# Reading the interface between a minibinder and a tautomerase family protein

An exposed β-strand edge poses a mixed chemical problem. Its backbone offers hydrogen bonds to a partner strand, while the surrounding surface presents nonpolar patches to cover and charged groups that are costly to separate from water. The target here, a tautomerase family protein from Marinobacter, has such a site, and the binder is a 91-residue minibinder. Every structure and binding outcome described here is computed rather than measured.

Target sequence: MNTAPQVYVHGLVREGRSTEVKQALMSQMLEEIARIAGITAEDVWIYLQDIPATQMIEFGRFLPTPGKEAEWEKGMTPEKRSRLPKY

Starting binder: SNFRPMSITVTFSDGSSLTVALFIRGQVEVERRDPQGRRVPPRKRARASRDGNTVRAEVLDLDGRVIRAKTFEGPDADPESALFALAALLQ

The two are predicted to dock like this:
Amino acid sequence: MNTAPQVYVHGLVREGRSTEVKQALMSQMLEEIARIAGITAEDVWIYLQDIPATQMIEFGRFLPTPGKEAEWEKGMTPEKRSRLPKY
Amino acid sequence: SNFRPMSITVTFSDGSSLTVALFIRGQVEVERRDPQGRRVPPRKRARASRDGNTVRAEVLDLDGRVIRAKTFEGPDADPESALFALAALLQ
């Protein structure tokens, strides 16, 4: 019996995505990891931890919920927006 | 920068690890560590973009060639999720 994973994933993501989206993400990660590592899917453990965007700060501002990034950027002054990293 | 509030950490059985971090503007940073915990240079990069309801995520080698691409469809598809789905390829 295997009591430990061969690959362990811990992800920190902004809260607000649906369960369906998160499960699709986890399933795709599992598929790619099993393929890359040459192991059975049973040996991969994946944990995603939601963190409320209001508990995260980047560039001096609390983060938006997933999907609200463009509105978040436009809410900045032009001076602060110009200091953001470019795509 | 060691600050990575949106990240996926993959730890392999030999003790090596890969951390892929996204900042809100879509910058991707990759940190790889060998089994002894030492940082090793990344060998790949990633990017994603959205056009309407279509998100395309790409993994590239250091020469800029796309070595894996995946398209995600739907109103719930987003670049962050797309990048995290492919993160292990950045090993």

In the starting model, the binder's first strand pairs with the target: binder S7, T9, T11 and the adjoining S13 form backbone hydrogen bonds with target L12, H10, Y8 and Q6, respectively. A binder loop carrying I24 and R25 lies against the region around target W72 and E73, and the binder's helix reaches from target R17 to I36.

Each round makes one mutation in the template, meaning the best binder so far.

## Round 1: I24V

What does I24V do to the strength of the complex?

Prediction: Nothing notable, so the template stays.

Binder loop residue I24 nestles among target F59, L63, P64, E69 and W72, and its backbone hydrogen-bonds to target E58. The smaller valine keeps none of these consistently, and binder R25 leaves target Y87. The contacts do not explain why so much loss costs so little.

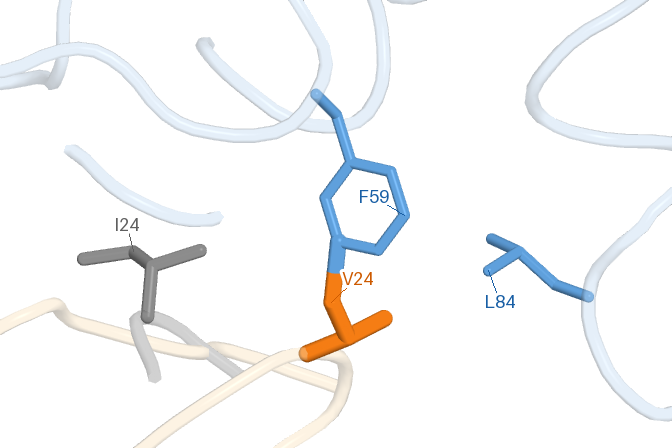
Binder mutation I24V near target F59 and L84, with the old binder overlaid on the new pose, the old side chain gray, the new one orange and target residues blue. Here and below, any dashes link polar atoms that lie close in one sampled model; some don't hold up in repeat predictions, and the text doesn't count them.

## Round 2: R68Y

Does R68Y do anything to binding at all?

Prediction: Not really, it is computed to be neutral and is not kept.

On the binder's sixth strand, R68 forms a salt bridge with target E32 but sits near the positive target R35. Tyrosine hydrogen-bonds to E32 instead, so losing an attraction may be offset by losing a repulsion. Binder R25 also lets go of target P85 and Y87.

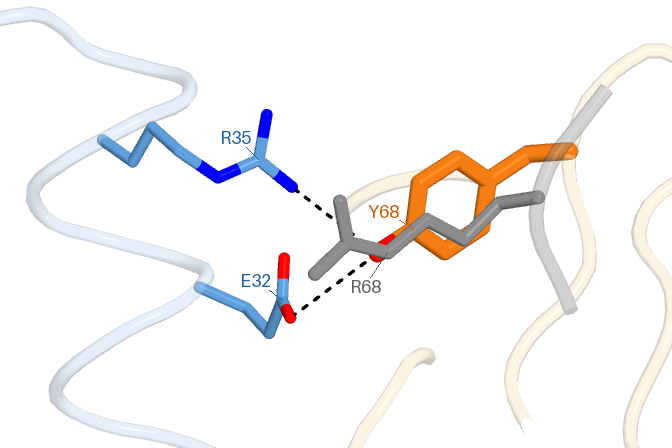
Binder mutation R68Y beside target E32 and R35.

## Round 3: F84Y

Should F84Y be considered a downgrade from the template?

Prediction: No, it is essentially a lateral move, and F84 stays.

F84, on the binder's helix, rests against target V13. Tyrosine keeps that contact and also reaches target L25. The shared aromatic ring probably does much the same job in both.

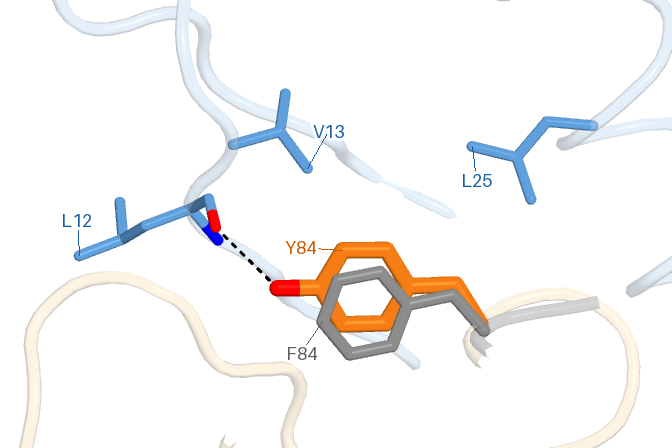
Binder mutation F84Y with target L12, V13 and L25.

## Round 4: F3N

Rank F3N against the template: which binds the target more strongly?

Prediction: Neither; their modelled binding is equivalent, and F3 stays.

Neither phenylalanine nor asparagine makes a lasting target contact from this spot in the binder's N-terminal loop, which may explain why such different side chains fare alike.

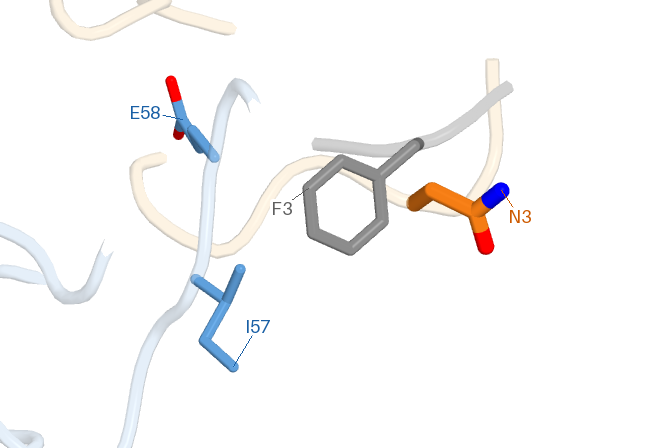
Binder mutation F3N with target I57 and E58.

## Round 5: Q27Y

What does Q27Y do to the strength of the complex?

Prediction: It is expected to weaken the complex and is discarded.

Q27, on the binder's third strand, lies against target P85 and hydrogen-bonds to the backbone of target K86. With tyrosine, the binder cannot be placed reliably. A rigid ring may fail to fit where a flexible amide does, but the new contacts are unknown.

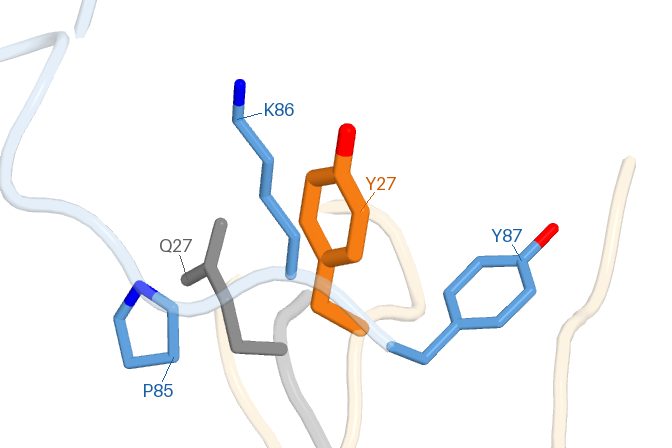
Binder mutation Q27Y near target P85, K86 and Y87.

## Round 6: D76E

Does D76E do anything to binding at all?

Prediction: Not really, it is neutral in the model, and D76 stays.

Either acid touches target V21 from this binder loop, suggesting room for the extra methylene. Binder R25 loses its contacts with target P85 and Y87, again without evident cost.

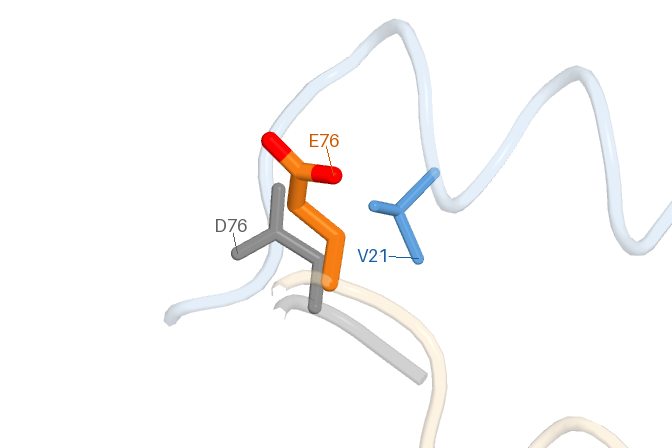
Binder mutation D76E beside target V21.

## Round 7: I8H

Should I8H be considered a downgrade from the template?

Prediction: Yes, it is a downgrade, and I8 stays.

I8 projects from the binder's pairing strand onto target G11 and M29. The histidine variant yields no dependable binding arrangement. A plausible reason is that a polar ring is poorly suited to burial against methionine, where an aliphatic side chain needs no hydrogen-bond partner.

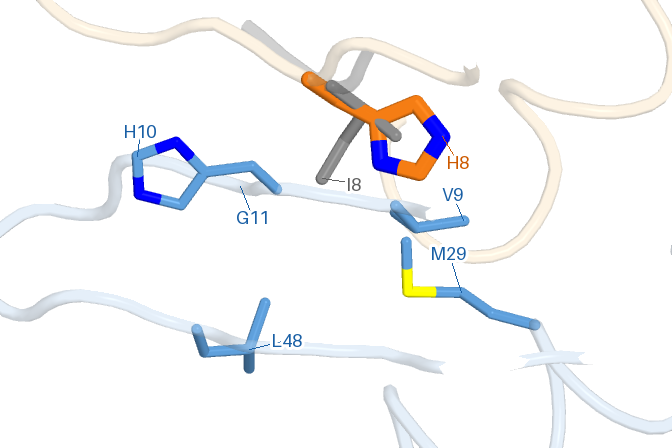
Binder mutation I8H among target V9, H10, G11, M29 and L48.

## Round 8: R4F

Rank R4F against the template: which binds the target more strongly?

Prediction: The variant appears stronger in the model and becomes the template.

R4, in the binder's N-terminal loop, has no persistent partner, whereas phenylalanine settles against target G16, R17 and P66. A neutral ring probably suits this proline and arginine surface better than another positive charge.

The binder also repositions. Its P5 gains contact and a backbone hydrogen bond with target R14, while its M6 and E80 disengage from that arginine. Binder N2 replaces I24 against target E69. The benefit may therefore extend beyond the ring itself.

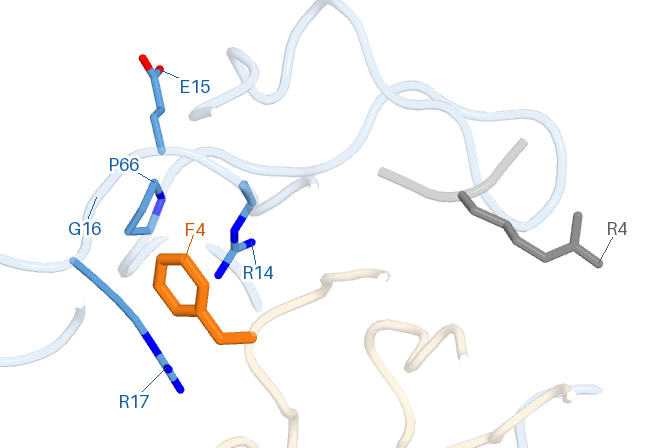
Binder mutation R4F with target R14, E15, G16, R17 and P66, the old binder overlaid on the new pose.

## Round 9: A82P

What does A82P do to the strength of the complex?

Prediction: Nothing notable, so the R4F template stands.

Neither residue engages the target from this position in the binder's helix, although binder Q91 gains contact with target I36. Proline often disrupts helices, but no binding penalty is predicted here.

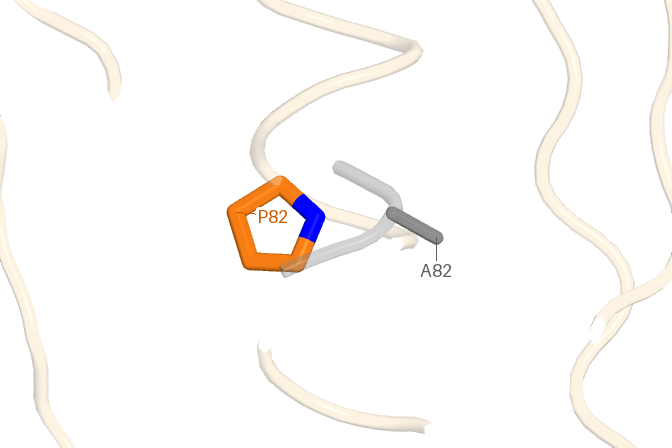
Binder mutation A82P, with the old binder overlaid on the new pose and no target residue near enough to draw.

## Round 10: P5M

Does P5M do anything to binding at all?

Prediction: Yes, it weakens modelled binding, and P5 stays.

Binder loop residue P5 sits against target R14 and L63 and makes a backbone hydrogen bond with R14. Methionine instead touches and hydrogen-bonds to target E58, while binder F4 loses target G16 and P66. Proline's restricted backbone may hold the loop in a shape that presents the neighbouring ring.

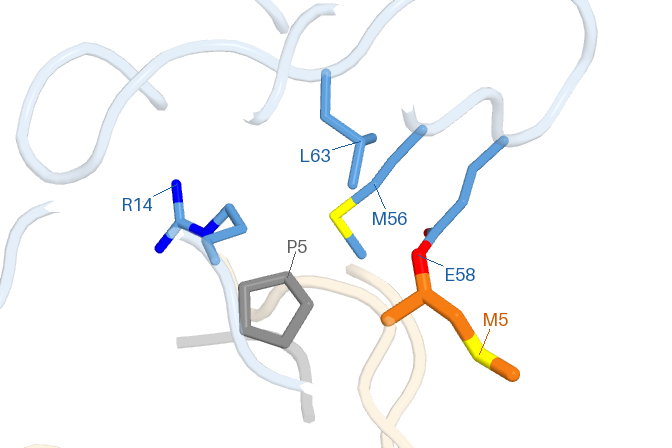
Binder mutation P5M with target R14, M56, E58 and L63.

## Round 11: F12R

Should F12R be considered a downgrade from the template?

Prediction: No, it is an upgrade, and the template becomes R4F/F12R.

F12, at the end of the binder's pairing strand, leans on target V7. Arginine only grazes target Q6, V7 and A37, so its own contacts do not explain the gain.

The cause may be the accompanying movement of the binder. Its M6 meets target R14 and M56, and its R50 forms a salt bridge with target E69. In exchange, binder N2 leaves target E69, and binder F4 leaves target G16 and R17.

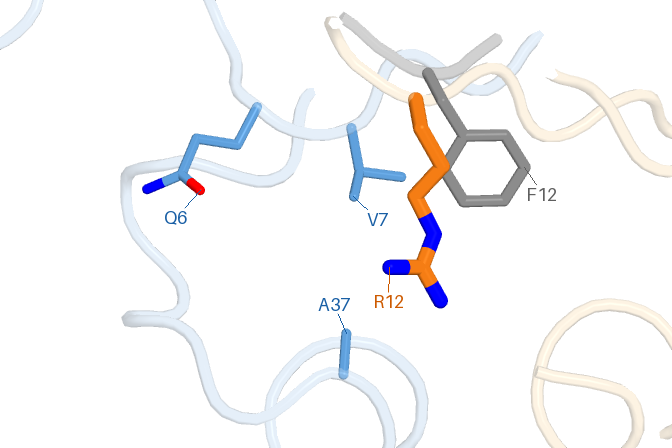
Binder mutation F12R near target Q6, V7 and A37.

## Round 12: P79L

Rank P79L against the template: which binds the target more strongly?

Prediction: Neither; they look equivalent in the model, and P79 stays.

Near the start of the binder's helix, P79 touches target E69, while leucine finds no regular partner. Binder R25 gains a hydrogen bond to the backbone of target P85, but binder M6 and F23 lose target M56 and E58, respectively. These changes may roughly balance.

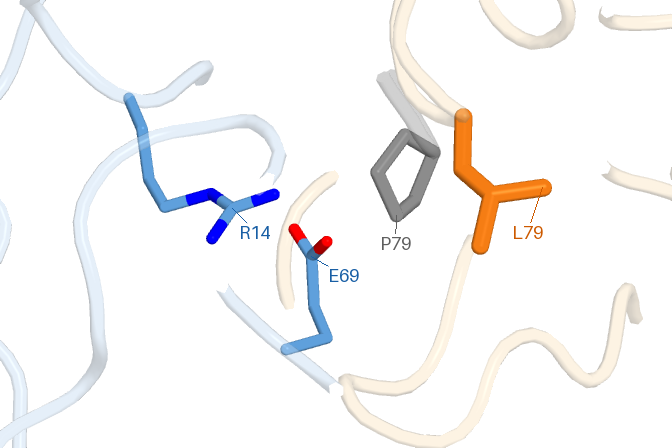
Binder mutation P79L with target R14 and E69.

## Round 13: Q91K

What does Q91K do to the strength of the complex?

Prediction: It weakens the modelled complex and is dropped.

The binder's C-terminal Q91 rests on target I36, which lysine merely brushes. Binder R68 and F72 also lose target I36 and L25, respectively, and binder K70 loses a hydrogen bond to target Q28. Added charge beside a nonpolar patch may loosen the fit along this target helix.

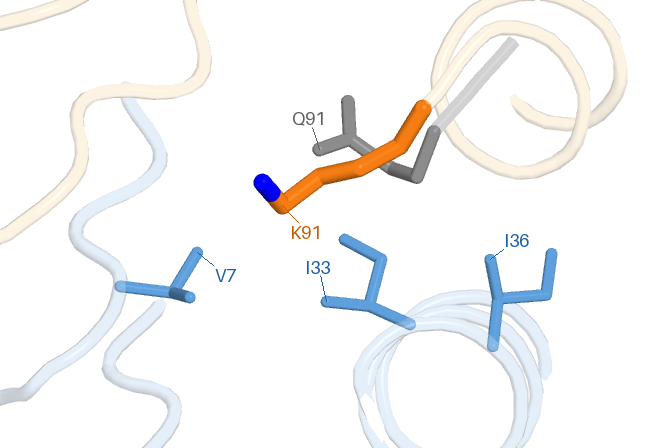
Binder mutation Q91K near target V7, I33 and I36.

## Round 14: E80A

Does E80A do anything to binding at all?

Prediction: Yes, it strengthens computed binding, and the template becomes R4F/F12R/E80A.

Before the mutation, E80 on the binder's helix touches target V13, forms salt bridges with target R14 and R17, and hydrogen-bonds to the R14 backbone. Alanine gives all of this up.

The binder then settles differently. Its P5 regains the backbone hydrogen bond with target R14 and lies against target R14 and L63, while its M6 leaves target R14 and M56 and its I24 leaves target F59. The glutamate may have competed with the binder's N-terminal loop for R14. Salt bridges also carry a desolvation cost, so they can be worth less than they appear.

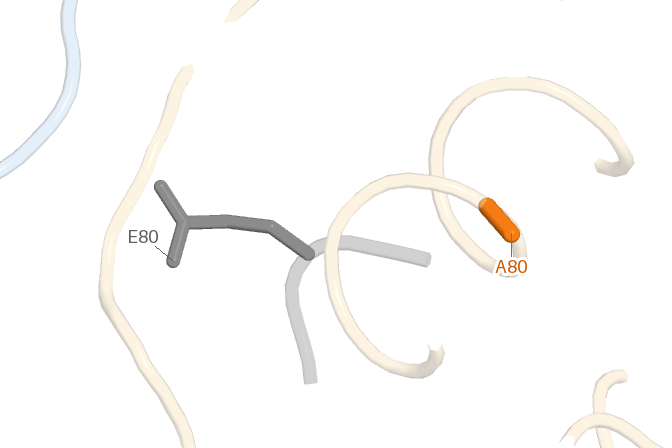
Binder mutation E80A, with the old binder overlaid on the new pose and no target residue within drawing range.

## Round 15: P79L

Should P79L, made in the current template, be considered a downgrade?

Prediction: Yes, a large one, and P79 stays.

Binder P79 now lies against target L25. Leucine keeps that contact and adds target R17, so the contacts alone do not explain the drop. The same mutation is neutral in round 12, which suggests that the repositioned helix has less room for bulk or depends more on proline's rigidity.

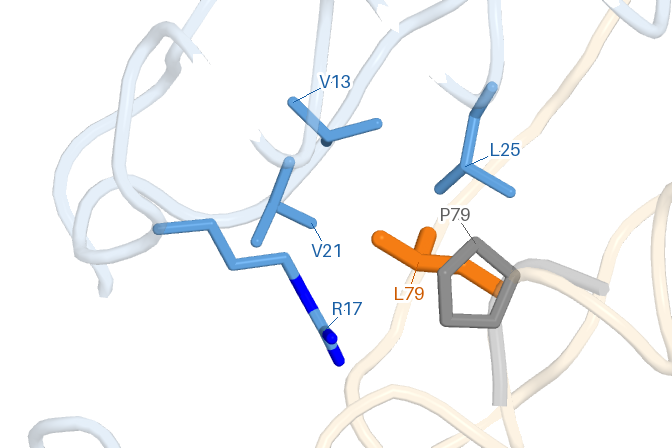
Binder mutation P79L with target V13, R17, V21 and L25.

## Round 16: A69S

Rank A69S against the template: which binds the target more strongly?

Prediction: Neither; their expected binding is about equal, and A69 stays.

On the binder's sixth strand, neither alanine nor serine holds a target contact, so the added hydroxyl probably has little bearing on the interface.

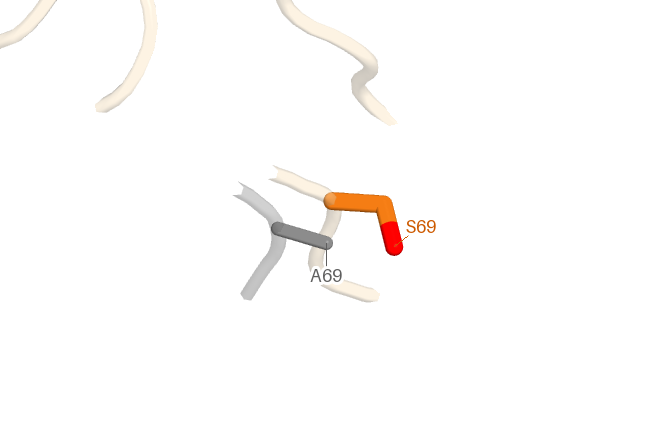
Binder mutation A69S, with no target residue close enough to show.

## Round 17: P5D

What does P5D do to the strength of the complex?

Prediction: It is computed to weaken the complex and is not kept.

Aspartate preserves this binder loop's backbone hydrogen bond with target R14 and adds salt bridges to target R14 and R17. However, it lacks proline's nonpolar contacts with target M56 and L63. Binder F23 and I24 also detach from target E58, while binder F3 meets target L63, P64 and E69. As with methionine, the loss of proline's shape and packing seems to outweigh any new contacts.

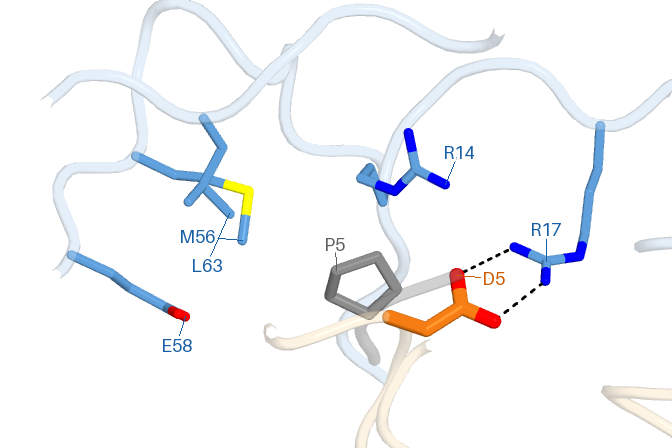
Binder mutation P5D among target R14, R17, M56, E58 and L63.

## Round 18: Q36R

Does Q36R do anything to binding at all?

Prediction: Not really, it is modelled as neutral, and Q36 stays.

Neither side chain engages the target from this binder loop, so the added positive charge presumably has little to act on.

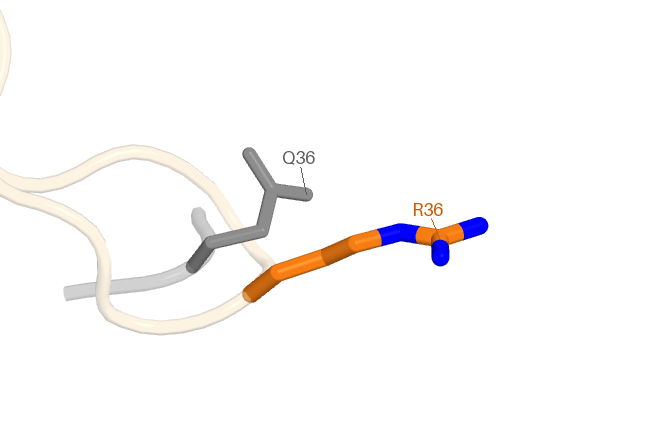
Binder mutation Q36R, with no target residue near enough to appear.

## Round 19: T9W

Should T9W be considered a downgrade from the template?

Prediction: Yes, it is a downgrade, and T9 stays.

Both residues maintain the backbone hydrogen bond from the binder's pairing strand to target H10. With tryptophan, binder L90 gains target I33, but binder I8 loses target M29. The bulky ring may disturb its neighbour's seating, consistent with the sensitivity of that position in round 7.

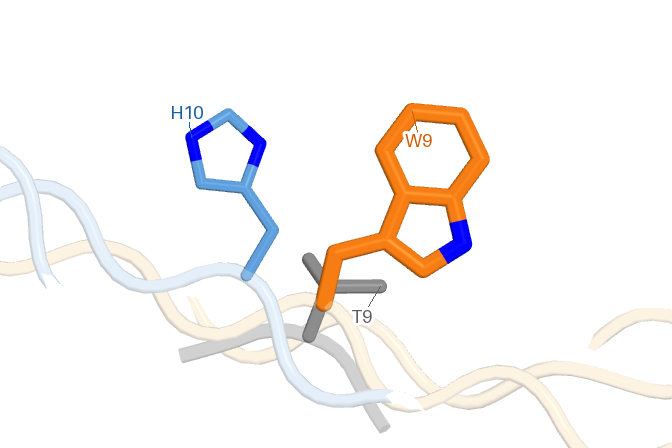
Binder mutation T9W beside target H10.

## The final design

The best design overall is R4F/F12R/E80A. Its predicted binding is far better than that of the starting binder, and its interface is modelled with confidence.

Final binder: SNFFPMSITVTRSDGSSLTVALFIRGQVEVERRDPQGRRVPPRKRARASRDGNTVRAEVLDLDGRVIRAKTFEGPDADPASALFALAALLQ

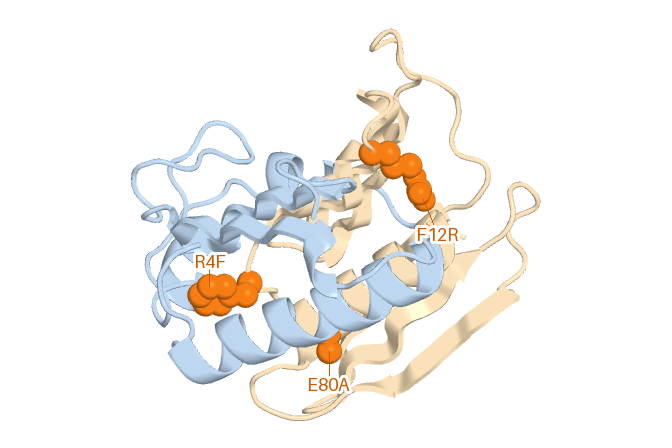
The whole final complex, with the target pale blue, the binder pale orange and the side chains changed by R4F/F12R/E80A as orange spheres.

## What this target wants from a binder

The predictions favor a paired strand flanked by well-fitted nonpolar contacts. Binder S7, T9, T11 and S13 supply the backbone hydrogen bonds, while the hydrophobic binder M6, I8 and V10 cover target V13, M29 and V9, respectively. In the binder's N-terminal loop, they favor an aromatic ring at position 4, against target R14, R17 and P66, and proline at position 5, against target R14, M56 and L63.

Binder I24 covers the patch around target L63 and W72, though valine is tolerated in the starting design, and binder R25 pairs with target E73. Binder P79, L83, L90 and Q91 line the target helix from L25 to I36, with proline preferred to leucine at 79 in the final arrangement and glutamine to lysine at 91. Arginine at binder position 12 and a small, neutral alanine at 80 are also favored, apparently for how they let the binder sit.

The predictions argue against histidine at binder position 8, a bulky tryptophan at 9, replacing P5 and, at least in the starting design, tyrosine at 27. They also caution against adding acids simply to match target R14 and R17: at binder positions 5 and 80 alike, the version without those salt bridges is predicted to bind better.